The target is adenosylcobinamide kinase from Mycobacteriales.

Target sequence: MITLVLGGARSGKSAWAEALFPPGAEVLYVATARPWPGDEDFAARIRAHQERRPSHWVTEDSAELHDALLTHPEGNILVDDLGTWLTHQLDQAQAWERPRGFIAPAVDKLLAALHRTSARVVLVTPEVGLGVIPETPAGRLFRDELGWLNARVAELADEVVLVVAGIPLTLKSES

Starting minibinder sequence: SERRRLLRDFEDLLRQAEEEFGDTPEGRRYRERLRKAIDSDDITESLFHSFFSRFLIIYNSLS

Backbone model:
Amino acid sequence: MITLVLGGARSGKSAWAEALFPPGAEVLYVATARPWPGDEDFAARIRAHQERRPSHWVTEDSAELHDALLTHPEGNILVDDLGTWLTHQLDQAQAWERPRGFIAPAVDKLLAALHRTSARVVLVTPEVGLGVIPETPAGRLFRDELGWLNARVAELADEVVLVVAGIPLTLKSES
Amino acid sequence: SERRRLLRDFEDLLRQAEEEFGDTPEGRRYRERLRKAIDSDDITESLFHSFFSRFLIIYNSLS
């Protein structure tokens, strides 16, 4: 029901996660990136990049992630990705200079929605231990918050997969 | 000082964007805006977080 797909930058994690859905399946693609202030065209460019996906997939690019999950309690959902979701939560709450855990309420809402859903959910997330993060307070906060988020989601997930060079390594499988 | 440290953080971010983003329109626009901020002496922690958040979005979207 719930699969968490981790990987570094350029790992093939998004393509591998997309391939988990059967050909012809209808999928709600939840794009978590948001426009940069003063760049209103960014959202349009994100949508244009998504033209490479099957045309029968529906893109959700503005609703809060927990709301998208609650309003689509069944069917197929691909969340791309938890890293950009987290940056958006930190931006909205002005949390970059706040202690770890400041956005825990937003994380709890997401986990509650994931716990309740009957949908087939695939979530893509960065594994920051395999990537480059600037050595600043903001970078350390992002690494720590994402690691905690990934661990909490992995606890709920039925499957956890790490993609390296397009090759999946199963970390968790409940059968 | 805090301002000198902040400037160094902006310059480090620019260097990383130059290394990672390649010659794409989005990467060029990001670096141009970042360079302009550095050159204008109009830097704050809040502005750094805005550039840092965008760096992560661009970086994580690299295929």

All structures and binding effects here are model predictions, so experiments might show something different.

Variant H49Y/S50N, set against the target, shows a predicted loss in affinity. Both swaps sit in the binder's third helix. Tyr49 keeps the histidine's contacts with target Trp96 and Glu97, adds a hydrogen bond to Glu97 and reaches Ala138. Asn50 touches target Trp36 but lacks the serine's hydrogen bond to it, and binder Tyr30, Arg33 and Phe51 lose contact with that tryptophan. The thinner cover on Trp36 may outweigh the gains, though neither swap is tested alone. The starting sequence remains the baseline.

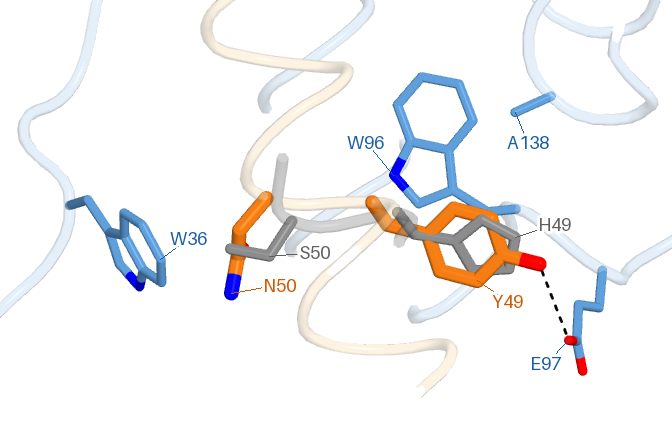
H49Y/S50N beside target Trp36, Trp96, Glu97 and Ala138, with old side chains in gray, new ones in orange and target residues in blue. In every panel, a dashed line is a polar contact in that particular model; the text counts only contacts that most of the models share.

The next change is E20A/R54F, and the binder's modelled hold on the target is looser. In the baseline, Glu20 of the first helix forms a salt bridge and a backbone hydrogen bond with target Arg10. Arg54, in the third helix, lies against target Trp36 and hydrogen bonds to the backbone of Arg34. Alanine and phenylalanine cannot supply those polar side-chain interactions, which may explain the loss, but the design cannot be placed reliably on the target.

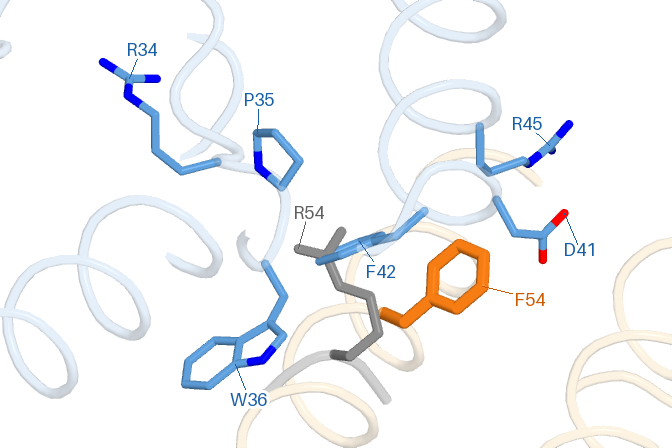
R54F with target Arg34, Pro35, Trp36, Asp41, Phe42 and Arg45.

The binder with F48K/R54L is predicted to underperform the baseline by a wide margin. Its binding arrangement is also uncertain, leaving only the old contacts as a guide. Lysine replaces a third-helix ring that rests on target Thr136, and leucine cannot make Arg54's hydrogen bond. Both designs that put a hydrophobic residue at 54 lose ground, suggesting that the arginine matters, although each carries a second swap.

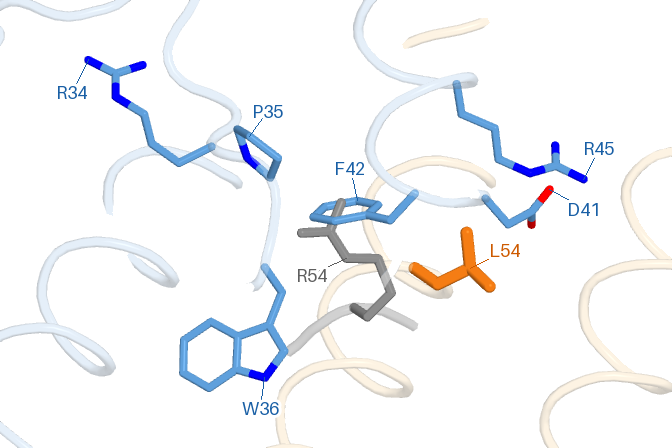
R54L among target Arg34, Pro35, Trp36, Asp41, Phe42 and Arg45.

Introduced into the binder, H49P lowers the computed affinity. Binder His49 sits against target Trp96 and Glu97, and no dependable complex emerges for its replacement. Proline lacks a backbone amide hydrogen and tends to kink helices, so it probably disturbs the third helix as well as removing those contacts.

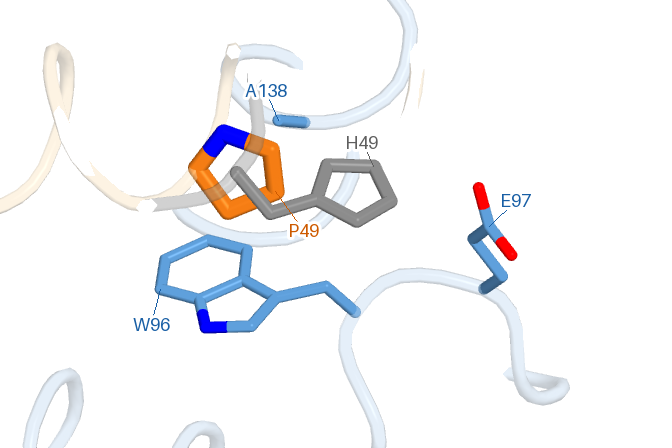
H49P next to target Trp96, Glu97 and Ala138.

Consider N60F, which is predicted to help binding. Near the end of the third helix, Asn60 touches only target Pro126. The phenylalanine keeps that contact and extends to Gly83, Thr84 and Phe142, while binder Ile57 gains target Phe42 and Thr87. A large nonpolar ring plausibly fills this largely hydrophobic site better than a small amide. Binder Arg33 also picks up a salt bridge to target Asp39, and the design improves despite losing several links to target Trp36, including Ser50's hydrogen bond. N60F joins the baseline.

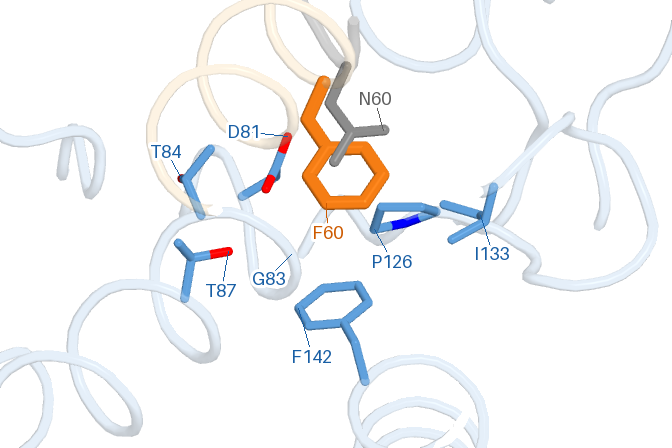
N60F amid target Asp81, Gly83, Thr84, Thr87, Pro126, Ile133 and Phe142.

The F52Y variant is expected to bind on par with the baseline. In the middle of the third helix, either ring lies against target Trp96, Pro134, Ala138 and Gly139. The added hydroxyl finds no hydrogen-bond partner, so the shared aromatic ring appears to do the work. Phe52 stays.

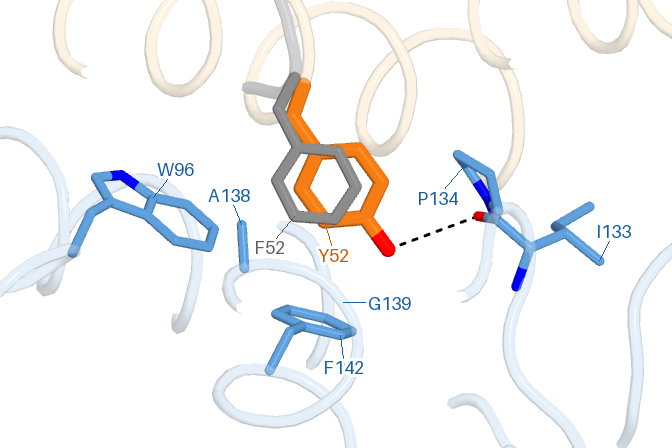
F52Y with target Trp96, Ile133, Pro134, Ala138, Gly139 and Phe142.

Variant D9T brings no real change in predicted affinity. This first-helix position touches target Thr136 whether it holds aspartate or threonine. The negative charge seems dispensable, and another small side chain reaches nothing new. The swap is not kept.

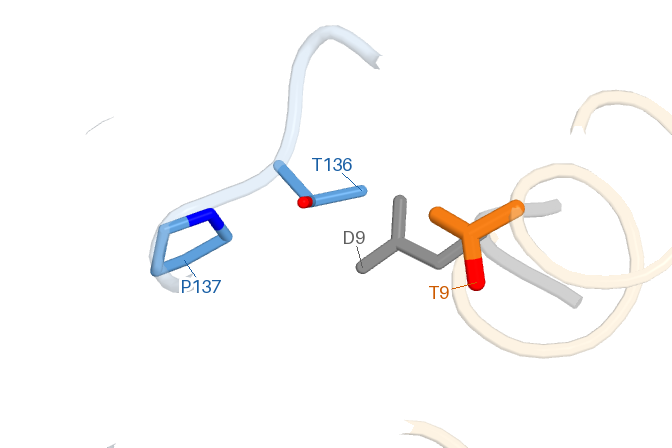
D9T beside target Thr136 and Pro137.

With P25M, the modelled hold on the target is neither tighter nor looser. Pro25, at the start of the binder's second helix, only grazes target Asp41, and methionine finds no lasting partner. The position probably lies too far out for a longer hydrophobic side chain to matter, and the baseline stands.

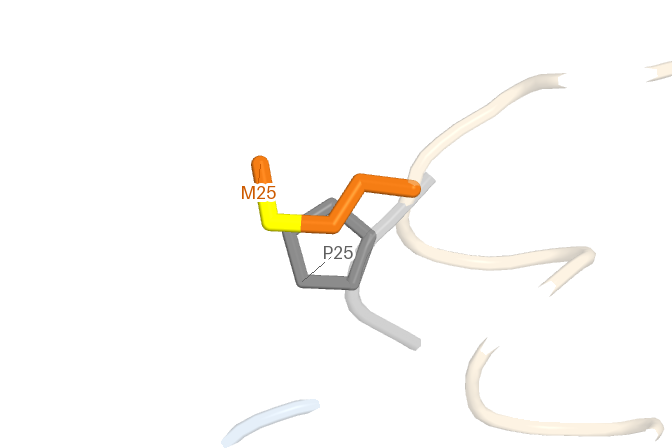
P25M, with no target residue close enough to be drawn.

The binder with D9E/L56D falls far short of the baseline in the predictions. Glu9 lengthens the acid that touches target Thr136, while Asp56 puts a charge where a third-helix leucine meets target Phe142. Burying a carboxylate beside an aromatic ring is costly, making L56D the likelier cause. However, the variant has no trustworthy placement, and D9E may contribute.

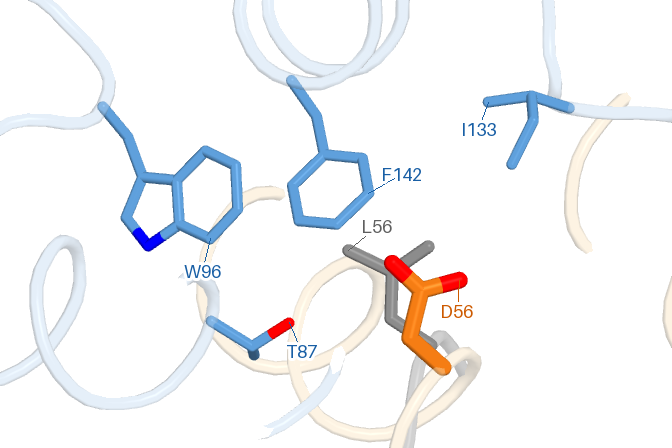
L56D, with the variant laid onto the earlier design's pose, near target Thr87, Trp96, Ile133 and Phe142.

Introduced together, E45D/L56D compromise the computed affinity. Binder Asp45, early in the third helix, touches target Glu97 and keeps the like-charge pairing that Glu45 has. Asp56 sits against target Thr87 and Phe142 with no positive partner. Nearby, binder Ile57 loses Thr87, and Phe60 loses target Gly83 and Thr84. This second loss with Asp56 supports the inference that the site prefers a nonpolar residue, though the swap is again not isolated.

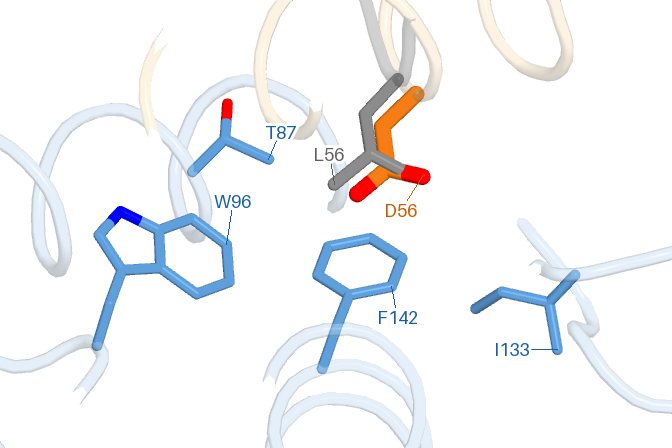
L56D surrounded by target Thr87, Trp96, Ile133 and Phe142.

Next comes L56F, which leaves predicted binding about where it is. The ring keeps the leucine's contact with target Phe142 and adds Gly83, Thr87 and Pro126. Meanwhile binder Phe60 gives up target Gly83 and Thr84, and Ile57 gives up Thr87. These neighbors seem to compete for the same surface, so extra bulk at 56 mostly redistributes contacts. Leu56 stays.

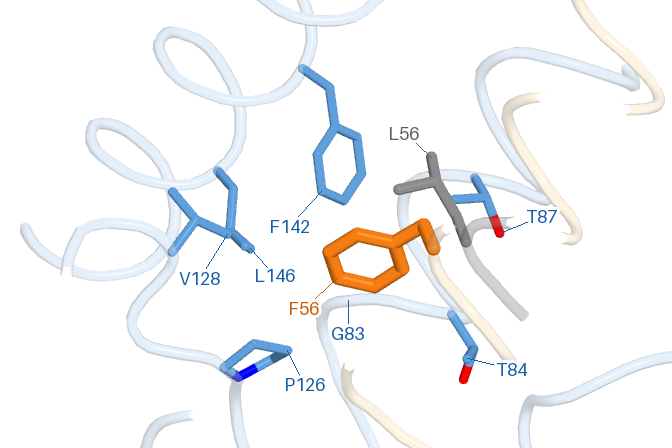
L56F with target Gly83, Thr84, Thr87, Pro126, Val128, Phe142 and Leu146.

The D9W/Q16V variant is expected to bind more strongly than the baseline. Both swaps are on the first helix, facing the target loop from Val132 to Thr136. Trp9 keeps the aspartate's contact with Thr136 and extends onto target Pro137, which threonine does not reach. Val16 meets target Val132 and Pro134 as the glutamine does, but with a wholly nonpolar side chain. Binder Phe52 also gains target Ile133, and Leu56 gains target Trp96. Better hydrophobic cover of the loop is a reasonable explanation, though the credit cannot be divided. Both swaps enter the baseline.

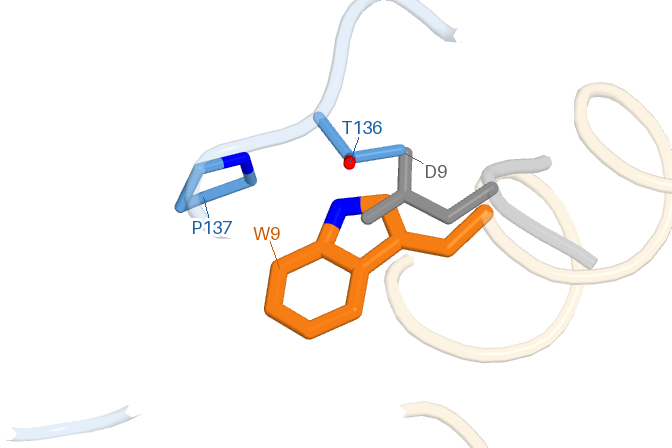
D9W alongside target Thr136 and Pro137.

Variant L13F gives a drop in predicted affinity. Leucine and phenylalanine both touch target Pro134 from the first helix. With the larger ring, however, binder Val16 loses Pro134, Leu56 loses target Trp96, and Tyr59 loses its hydrogen bond to the backbone of target Val132. A few contacts form elsewhere, but the ring may crowd an already snug fit around the loop. Leu13 is retained.

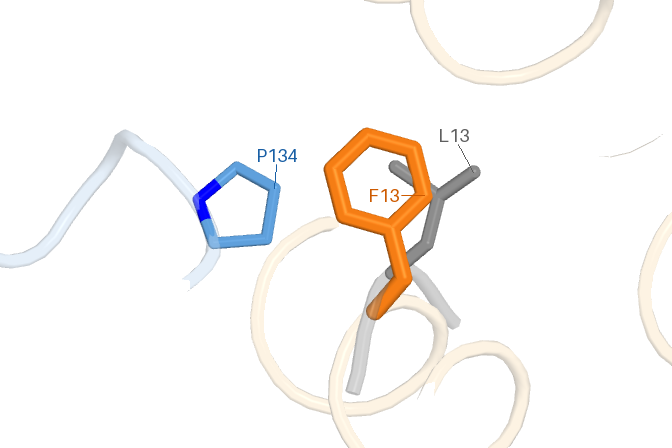
L13F next to target Pro134.

The change D12E/Y59L tightens the binder's modelled hold. In the first helix, Asp12 touches target Pro134 and hydrogen bonds to the backbone of Glu135. The longer Glu12 keeps both interactions and also lies along Glu135 and Thr136. In the third helix, Tyr59 contacts target Ala9 and hydrogen bonds to the backbone of Val132, whereas Leu59 merely brushes them.

Elsewhere, binder Val16 gains target Ile133, Ser61 gains a backbone hydrogen bond with target His49, and Leu62 trades target Arg10 for Phe42. Binder Phe60 loses target Gly83 and Thr84. The gain could come from the glutamate's reach, from the helix end resettling around a smaller residue, or from both. The pair is carried forward.

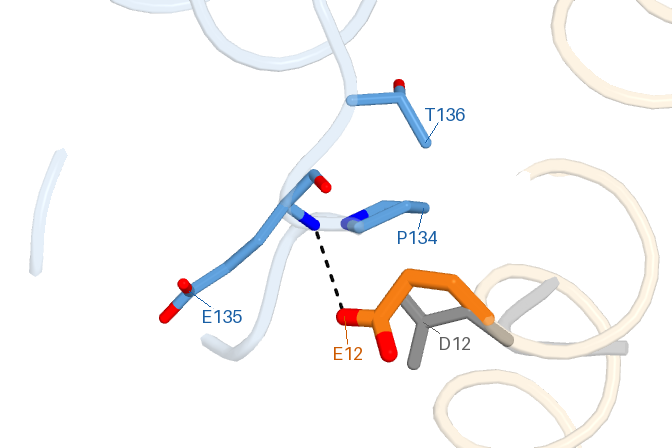
D12E with target Pro134, Glu135 and Thr136.

The binder with F48H is predicted to underperform the baseline. Phe48 rests on target Thr136, while the smaller, more polar histidine only skims Thr136 and Ala138. Binder Val16 also loses target Ile133, and Leu62 loses target Phe42. Together with the loss in the design containing Lys48, this suggests that the position needs a substantial nonpolar surface.

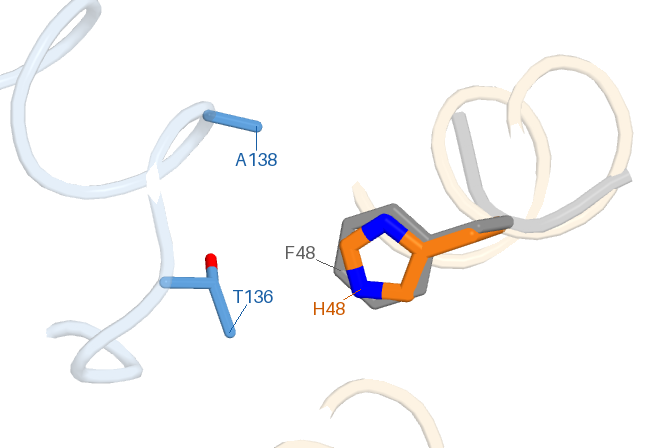
F48H near target Thr136 and Ala138.

Introduced into the binder, L6V/S63N leave the computed affinity essentially intact. Position 6, in the first helix, has no persistent target contact with either residue. At the binder's C-terminus, Ser63 has only a glancing contact with target Arg10, and Asn63 has similarly faint ones with Arg10 and Arg45. Binder Phe60 trades target Phe142 for Ala9, Lys13 and Ile133 without evident net effect. Neither swap is kept.

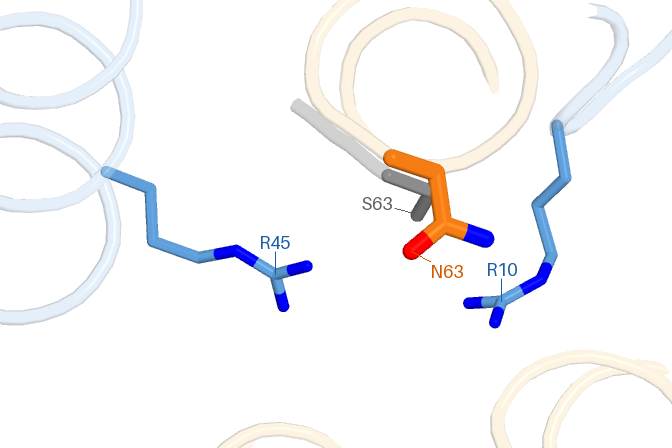
S63N with target Arg10 and Arg45.

Now take E26S, which makes little difference to predicted binding. Glu26, in the second helix, lies against target Arg45. Serine keeps the contact and adds a hydrogen bond, but gives up a negative charge near the arginine. Those effects may cancel, or this edge of the interface may simply contribute little. The baseline is unchanged.

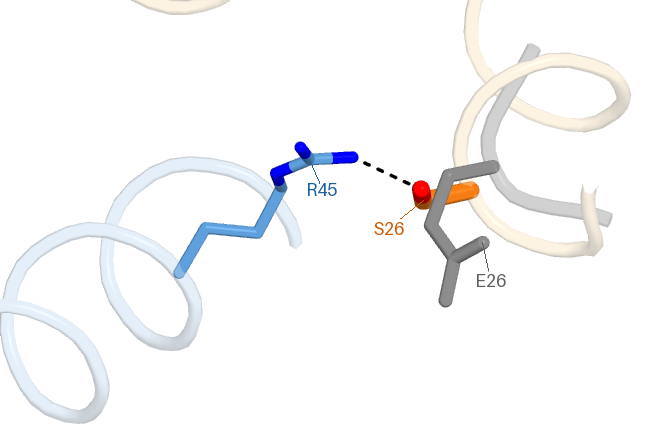
E26S beside target Arg45.

The E26S/R31A variant is expected to bind about as well as the baseline. Ser26 again hydrogen bonds to target Arg45, and position 31, also in the second helix, has no sustained target contact as arginine or alanine. Some contacts shift, with binder Phe52 and Phe60 leaving target Phe142 and Phe60 reaching Lys13, Gly131 and Ile133. Since E26S alone is neutral, R31A appears to add little, and neither is adopted.

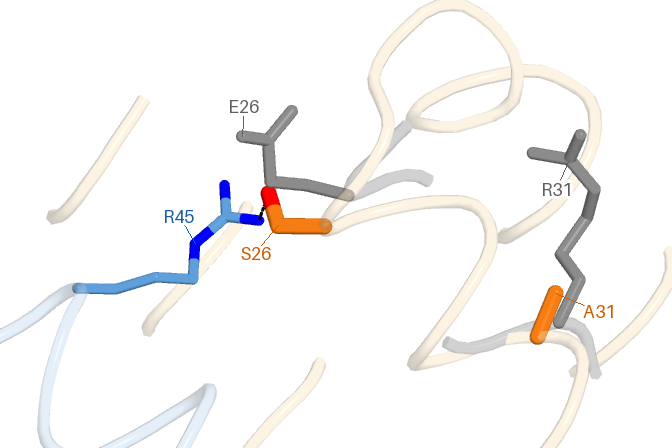
E26S/R31A, shown with target Arg45.

The best design overall carries D9W/D12E/Q16V/Y59L/N60F. It is predicted to bind far better than the starting sequence, with a confidently modelled interface.

Final sequence: SERRRLLRWFEELLRVAEEEFGDTPEGRRYRERLRKAIDSDDITESLFHSFFSRFLIILFSLS

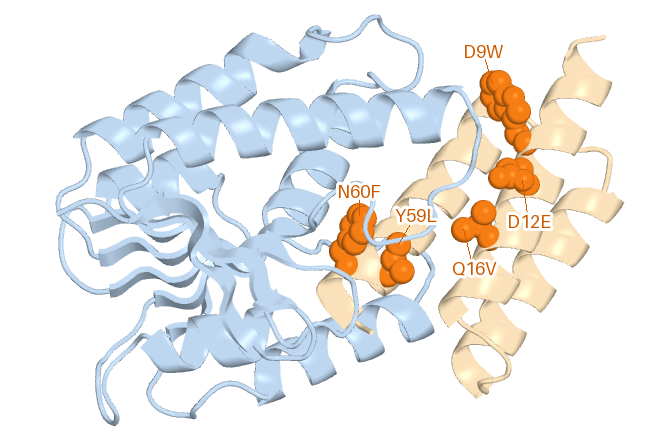
The whole final complex, with the target in pale blue, the binder in pale orange and the side chains that differ from the start as orange spheres.

For this target, the predictions favor a largely nonpolar third helix laid across Trp96, Phe142, Pro126 and Phe42. Binder position 60 provides the only gain traced to a single swap, with phenylalanine preferred over asparagine. Position 52 takes phenylalanine or tyrosine, 56 takes leucine or phenylalanine, and 48 does best with phenylalanine. Binder Ile57, Ile58 and Leu62 cover target Phe42.

The predictions also favor a close fit of the first helix to target Val132 through Pro137, using Trp9, Glu12, Leu13 and Val16. Trp9 and Val16 are supported only as a pair, as are Glu12 and Leu59. Among the binder's polar residues, keep His49 against target Trp96 and Glu97, Ser50 at Trp36, and Ser53 hydrogen bonded to Asp91. Keep binder Arg54 too, which in the final model touches target Trp36 and Phe42 and forms a salt bridge with Asp39.

The models argue against proline at binder position 49, phenylalanine at 13 and histidine at 48. Lysine at 48, aspartate at 56 and hydrophobic replacements for Arg54 also look unfavorable, though they are seen only in double swaps. The swaps tried at binder positions 6, 25, 26, 31 and 63 leave predicted binding about the same.